User: The target is an HPF/RaiA family ribosome-associated protein from Planctomycetota: MRIQVFARNVTLAPSLAEFIERRLQFALGRFSSRVNEVMVRLDDLNGPRGGVDQQCRIDASVLPSAHKTAAGKGASIHAAVCQAADRIARAVRKDLTRRRTCRVRAGRRAGM

The starting binder is a nanobody: EVQLVESGGGLVQAGGSLRLSCVASGIIPPDGMHAWYRQPPGNERDWVATIGKSITVYADSVKGRFTVSRDNAKNTLYLQMNSLEPEDTATYYCWDRKHLIWGQGTLVTVSS

Modelled complex:
């Protein structure tokens, strides 16, 4: 599982990168054999006005060819990341559950 | 004793490319979190890029031009710098997050 982070109007520090890596490992680690690439986009949408103005968008590539996306928002970038991570984990889980039926059929054929 | 040694700095014309290396010695974990920083002449040290076990993160000013990579067999971190601009002139430092240690730095000068 490879994680790339892109930020706009958000200061990235190594501590934030570590937080993102740990949070996504927690959310997606059990799917790491099937989640190839994860792209994280961080944005400050409203600038100095305050409120819920931090956004995180996560795109996950699920082998062999699916893409899942989720977003989160919050008053802090950490809150936005947490919300997006929870949502992407749910999206990936649902996709892999659907594929589980197809994989069982393929696995039975390969085992022959 | 843990040490970081940067190399590959030098003089290059604008639009050119340069690859920096950071060789880690001692007990630095091969998949640990490391960063590149730079200090332009007369300025504070700025974050450039971070690489972790699964994550890569770039500052906006270098995004699309710089690529951080790692060779775990050689315990070496790389910074590939393309499309260099005079504003990229700085002393470049390798940093290890776990031990909070800096390399000695390597000077990059980009002439117009």
């Amino acid at each position: 599982m490879r994680i790339q982070v892109f930020a706009r109007n958000v200061t990235l520090a190594p501590s934030l990168a570590e937080f993102i890596e740990r949070r996504l490992q927690f959310a997606l680690g059990r799917f790491s054999s099937r989640v190839n690439e994860v792209m994280v986009r961080l944005d400050d949408l409203n600038g100095p006005r305050g409120g819920v103005d931090q956004q995180c968008r996560i795109d996950a590539s699920v082998l062999p060819s699916a893409h899942k996306t989720a977003a989160g928002k919050g008053a802090s970038i950490h809150a936005a990341v947490c919300q997006a991570a929870d949502r992407i984990a749910r999206a990936v889980r649902k996709d892999l559950t659907r594929r589980r039926t197809c994989r069982v059929r393929a696995g039975r054929r390969a085992g022959m | 004793e843990v040490q970081l040694v940067e190399s590959g700095g030098g003089l290059v014309q604008a639009g050119g490319s340069l690859r920096l290396s950071c060789v880690a010695s001692g007990i630095i974990p091969p998949d640990g979190m490391h960063a590149w920083y730079r200090q332009p002449p007369g300025n504070e040290r700025d974050w450039v890029a971070t690489i972790g076990k699964s994550i890569t993160v770039y500052a906006d000013s270098v995004k699309g031009r710089f690529t951080v990579s790692r060779d775990n067999a050689k315990n070496t971190l790389y910074l590939q710098m393309n499309s260099l601009e005079p504003e990229d002139t700085a002393t470049y430092y390798c940093w290890d997050r776990k031990h909070l240690i800096w390399g000695q730095g390597t000077l990059v000068t980009v002439s117009s």

Where do they meet?

Model: All structures and binding outcomes here are computed, not measured. Numbering runs sequentially along each chain, not by an antibody scheme.

The site comprises the target's first strand, the loop around Leu12 and the helix beginning near Pro14. The binder's CDR2 runs alongside the strand, with Ile55 reaching between strand and helix. Binder Trp47 and Trp95 touch target Pro14, while binder Met33 and Arg97 meet target Glu18.

User: Start with I55V in CDR2: predicted gain, loss, or wash?

Model: A large loss. Binder Ile55 packs against target Ile3, Val5, Ala17, Ile20 and Glu21, and the mutant cannot be placed reliably on the target. Valine is one carbon shorter and may underfill this mostly hydrophobic patch. The starting design remains the current lead.

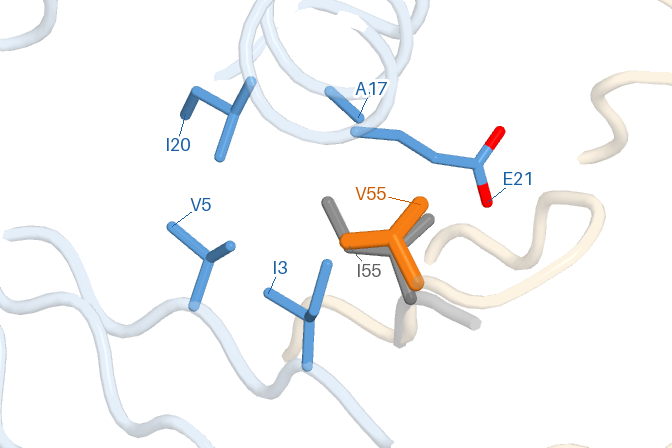
I55V beside target Ile3, Val5, Ala17, Ile20 and Glu21, with the old side chain gray, the new one orange and target residues blue. The close-ups each come from a single predicted structure, whose polar contacts are dashed; the text goes by what most predictions agree on, which may be fewer bonds.

User: If we swap in S54R next door, does the modelled binder hold on any differently?

Model: Yes, it loses hold. Binder Ser54 hydrogen-bonds to the backbone of target Met1, packs against Ile3, and uses its own backbone to bond with Ile3 and Glu21. The arginine mutant has no dependable docked structure, so the cause is unclear. Serine stays.

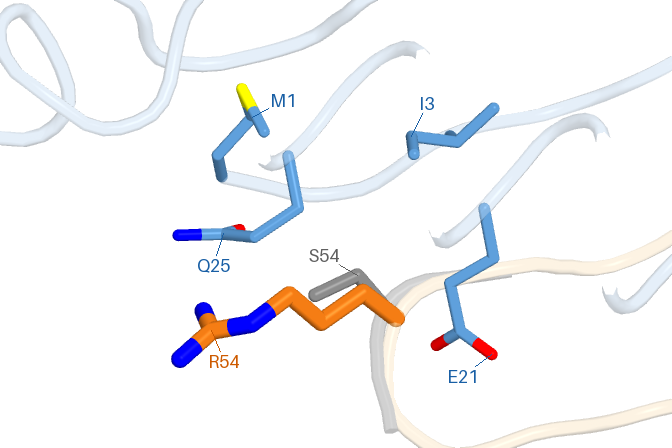
S54R with target Met1, Ile3, Glu21 and Gln25.

User: Is predicted binding preserved, improved, or reduced following T56L/Y58N in CDR2?

Model: Preserved. Binder Thr56 pairs its backbone with target Ile3 and Val5, and leucine keeps only the Ile3 pairing. Position 58 just grazes target Leu12 as either tyrosine or asparagine. Neither original side chain seems essential here, but the pair is not adopted.

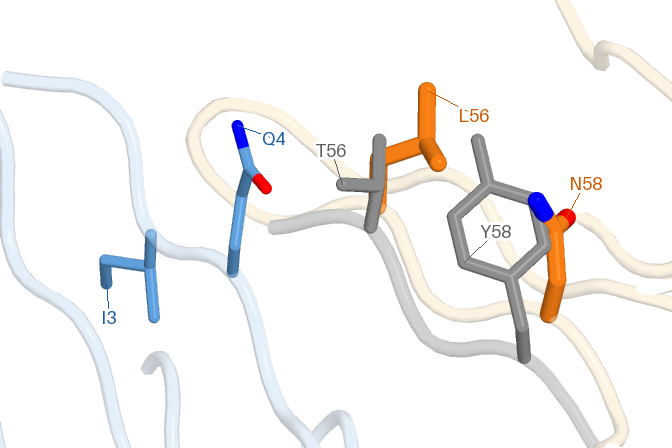
T56L/Y58N with target Ile3 and Gln4.

User: Any predicted binding penalty from S54R/V57A?

Model: None; it's a bonus, and this mutant becomes the current lead. Binder Arg54 keeps the backbone bonds to target Ile3 and Glu21 but gives up the Met1 bond and Ile3 packing. Ile55 loses its bond to Glu21, and Ala57 still touches Val5 and Leu12.

Further along, binder Tyr58 now pairs its backbone with target Val5 and packs on Phe6, while binder Asp60 pairs with Ala7. Since S54R alone does worse, the smaller Ala57 probably makes the difference, perhaps by letting the strands lie closer.

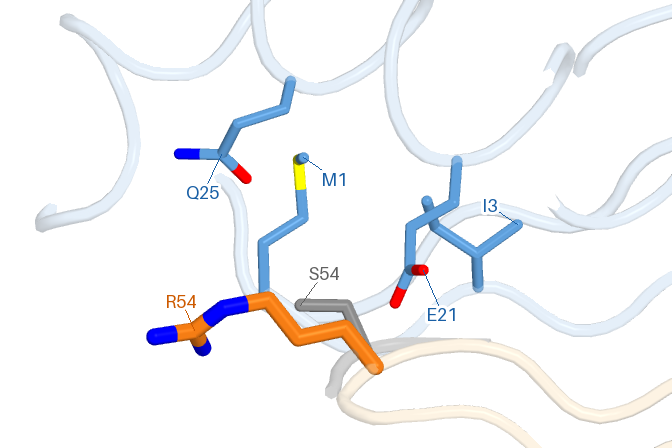
The S54R replacement of S54R/V57A, with target Met1, Ile3, Glu21 and Gln25.

User: Relative to the current lead, is M33G in CDR1 predicted to bind tighter or looser?

Model: Much tighter, and it is carried forward. Binder Met33 rests against target Ala17 and Glu18, whereas glycine only brushes Pro14. Binder Lys53 loses a backbone bond to Glu21, but Thr50 gains a hydrogen bond to the backbone of target Leu12. Removing the side chain may let the binder settle closer to the loop.

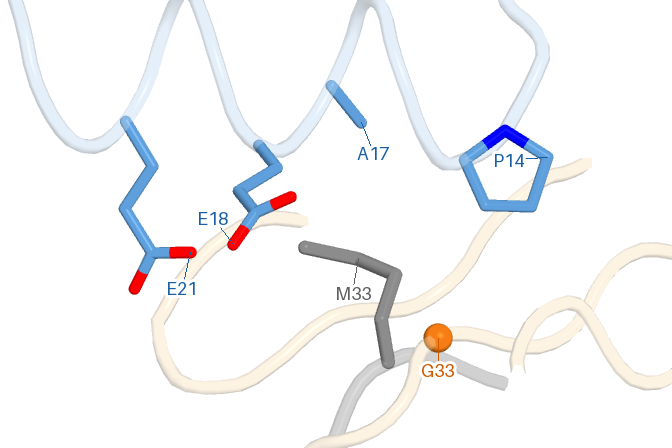
M33G with target Pro14, Ala17, Glu18 and Glu21.

User: Quick check on T50Y in CDR2: computed gain, loss, or wash?

Model: A heavy loss. Tyrosine keeps the contact with target Pro14 and reaches Ala17, but forfeits threonine's bond to the Leu12 backbone. Binder Ala35 also leaves Pro14, and Trp47 leaves Ala7 and Thr11. The ring probably props the surfaces apart, so Thr50 stays.

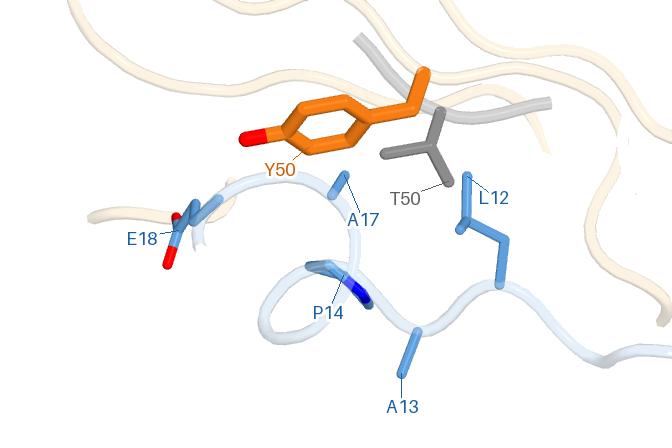
T50Y with target Leu12, Ala13, Pro14, Ala17 and Glu18.

User: Does swapping in I55L change the predicted hold?

Model: Yes, it weakens, and Ile55 is kept. Leucine touches the same target residues, Ile3, Val5, Ala17, Ile20 and Glu21, so the contacts alone don't explain it. With valine also doing poorly, this patch seems to favor both isoleucine's size and its branching.

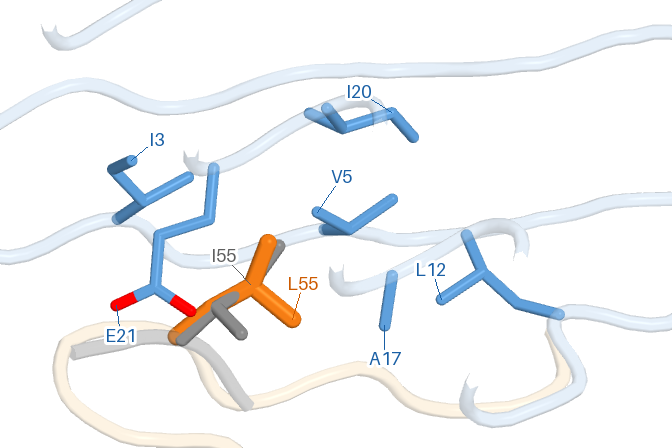
I55L with target Ile3, Val5, Leu12, Ala17, Ile20 and Glu21.

User: After T56S, is modelled binding preserved, improved, or reduced?

Model: Preserved. Serine keeps the backbone pairing with target Ile3 and Val5. That pairing needs no particular side chain, which may be why threonine's methyl group isn't missed. The current lead is unchanged.

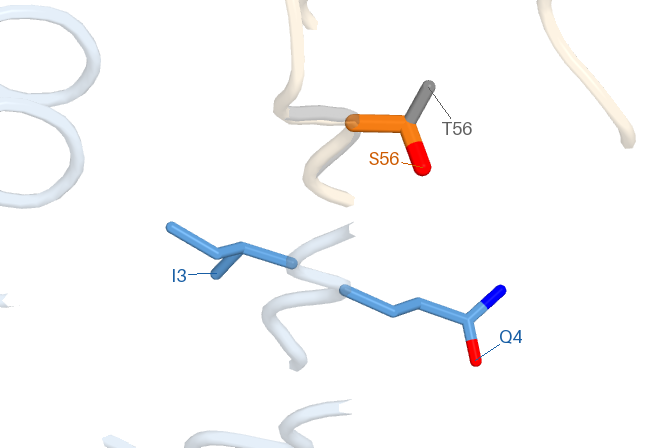
T56S with target Ile3 and Gln4.

User: Is any penalty expected from G33S/I55L?

Model: Yes, a large one, and both are dropped. Binder Leu55 again keeps isoleucine's partners. Unlike glycine, Ser33 touches and hydrogen-bonds to target Glu18, and binder Arg97 now packs there too. The loss exceeds that of I55L alone, suggesting that serine adds a cost despite its new bond.

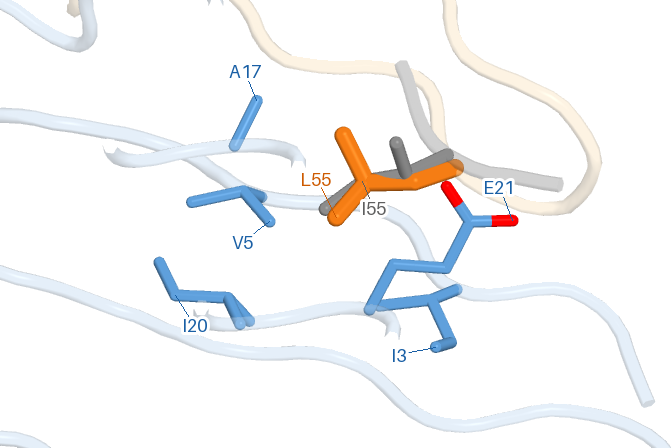
The I55L replacement of G33S/I55L, with target Ile3, Val5, Ala17, Ile20 and Glu21.

User: Is K53R/R97F, spanning CDR2 and CDR3, a tighter or looser binder in the predictions?

Model: Far looser, so the current lead stands. Binder position 53 hardly reaches target Glu21 either way. Arg97 packs on target Pro14 and Ser15 and forms a salt bridge with Glu18; phenylalanine lies against Pro14 and Glu18 instead, and binder Ala35 loses Pro14. A nonpolar ring beside a carboxylate may fit poorly, but neither replacement can be blamed separately.

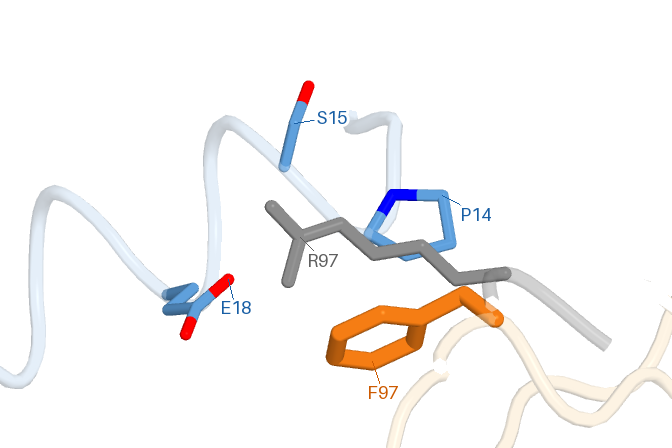
The R97F replacement of K53R/R97F, with target Pro14, Ser15 and Glu18.

User: And R97Q by itself: predicted gain, loss, or wash?

Model: A gain, giving a new current lead. Glutamine keeps the packing on target Pro14 while giving up Ser15 and the Glu18 salt bridge. Exposed salt bridges often contribute little because water competes for both charges, but the contacts don't show why glutamine does better.

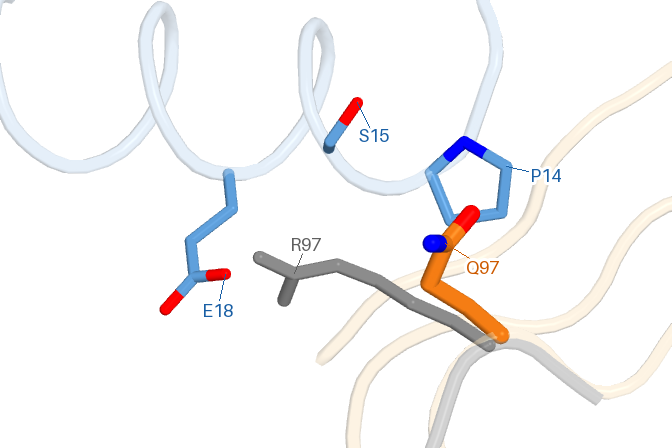
R97Q with target Pro14, Ser15 and Glu18.

User: With T50R swapped in, is the binder expected to hold on differently?

Model: Yes, far more weakly, and it is set aside. Binder Thr50 bonds to the target's Leu12 backbone and sits against Pro14, while the arginine mutant yields no trustworthy binding arrangement. As with tyrosine, the side chain is probably too big for the space.

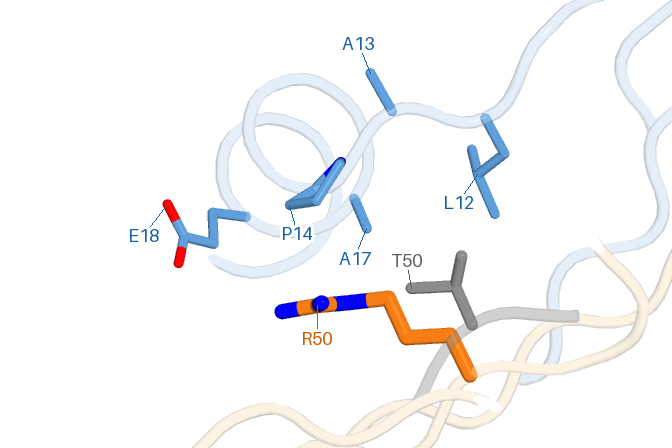
T50R with target Leu12, Ala13, Pro14, Ala17 and Glu18.

User: Does G33I/T50I preserve, improve, or reduce computed binding?

Model: It reduces it, and neither is kept. Binder Ile33 packs against target Pro14 and Glu18, and Ile50 against Leu12, Pro14 and Ala17. Lys53 regains its Glu21 bond. However, binder positions 50 and 47 lose their hydrogen bonds to the Leu12 backbone, Ala57 leaves Leu12, and Ala35 leaves Pro14. Added bulk and the missing hydroxyl could both contribute.

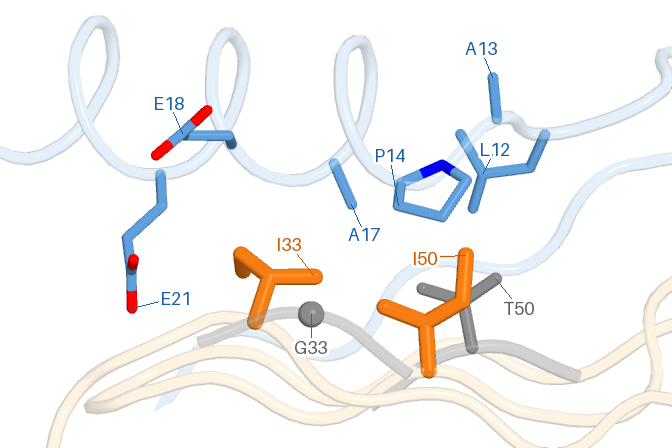
G33I/T50I with target Leu12, Ala13, Pro14, Ala17, Glu18 and Glu21.

User: Any modelled penalty from Y58F?

Model: None, and no bonus either. Phenylalanine keeps the backbone pairing with target Val5 and Ala7 and the packing on Phe6. The hydroxyl appears dispensable, though the current lead retains Tyr58.

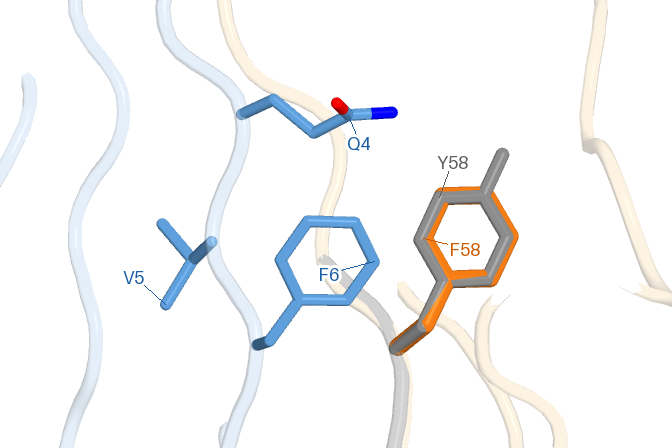
Y58F with target Gln4, Val5 and Phe6.

User: Against the current lead, is R54K tighter or looser?

Model: Neither; predicted affinity is about the same, and Arg54 stays. Both residues bond to target Ile3 and Glu21 through their own backbone, which the exchange leaves intact.

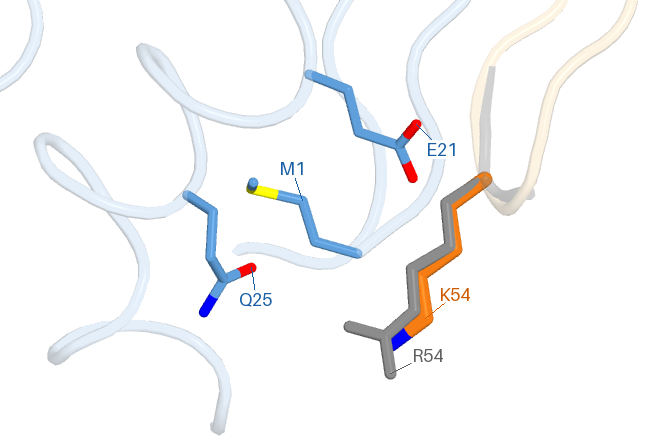
R54K with target Met1, Glu21 and Gln25.

User: What is the prediction for G33F: gain, loss, or wash?

Model: A loss, so Gly33 remains. Where glycine skims target Pro14, the ring presses on Ala17, Glu18 and Glu21. Binder Lys53, Arg54 and Ile55 also gain contacts with Glu21. As with methionine, leaning on this part of the helix seems to bring more contact but a poorer overall fit.

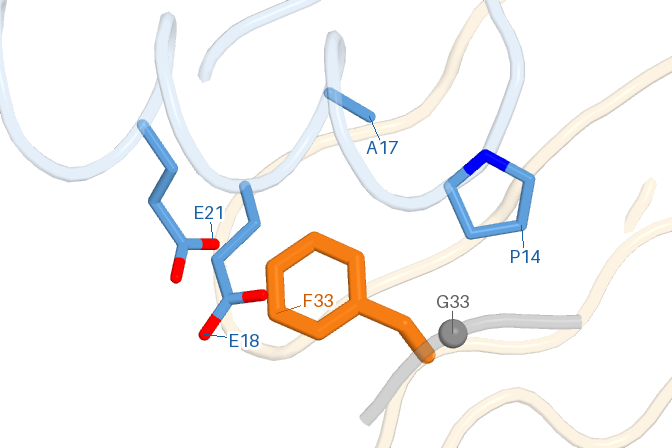
G33F with target Pro14, Ala17, Glu18 and Glu21.

User: If we swap in R54I, does the predicted hold change?

Model: Not really, and the current lead stands. Isoleucine keeps the backbone bonds and adds packing on target Ile3, Glu21 and Gln25, while binder Lys53 and Ile55 gain backbone bonds to Glu21. These bring no evident benefit, and a positive charge at 54 appears unnecessary.

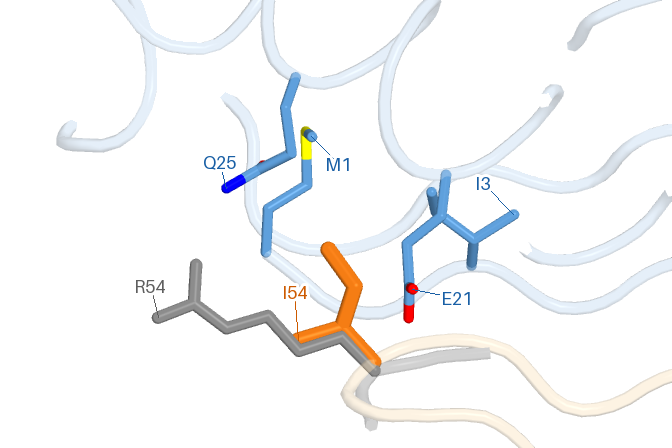
R54I with target Met1, Ile3, Glu21 and Gln25.

User: Which design is best overall?

Model: The M33G/S54R/V57A/R97Q mutant, which has a confidently modelled interface and is predicted to bind far better than the start: EVQLVESGGGLVQAGGSLRLSCVASGIIPPDGGHAWYRQPPGNERDWVATIGKRITAYADSVKGRFTVSRDNAKNTLYLQMNSLEPEDTATYYCWDQKHLIWGQGTLVTVSS

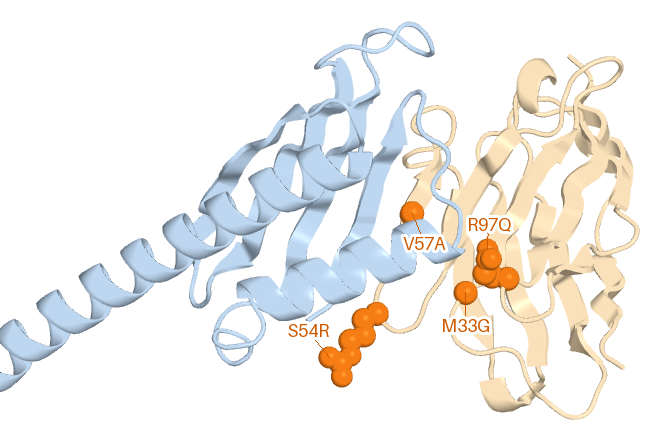
The final complex, with the target pale blue, the binder pale orange and side chains that differ from the start as orange spheres.

User: What does this target want from a binder?

Model: The predictions favor backbone pairing along target Ile3, Val5 and Ala7, supplied by binder positions 54, 56, 58 and 60. Side chains there have some latitude: arginine, lysine and isoleucine are comparable at 54 in the later design, as are threonine and serine at 56, and tyrosine and phenylalanine at 58. Small Ala57, facing target Val5 and Leu12, appears to help, at least alongside Arg54.

The demands are stricter elsewhere. Binder position 55 favors isoleucine over valine or leucine between the strand and helix. Position 50 favors small, polar threonine, which joins Trp47 in bonding to the target's Leu12 backbone. Binder Ala35, Thr50, Trp95 and Gln97 surround target Pro14, with glutamine preferred to arginine at 97 and glycine preferred at 33.

The predictions argue against bulk at binder positions 33 and 50, and against adding contacts with target Glu18 or Glu21 for their own sake. They favor a close fit along the strand and around Leu12 and Pro14.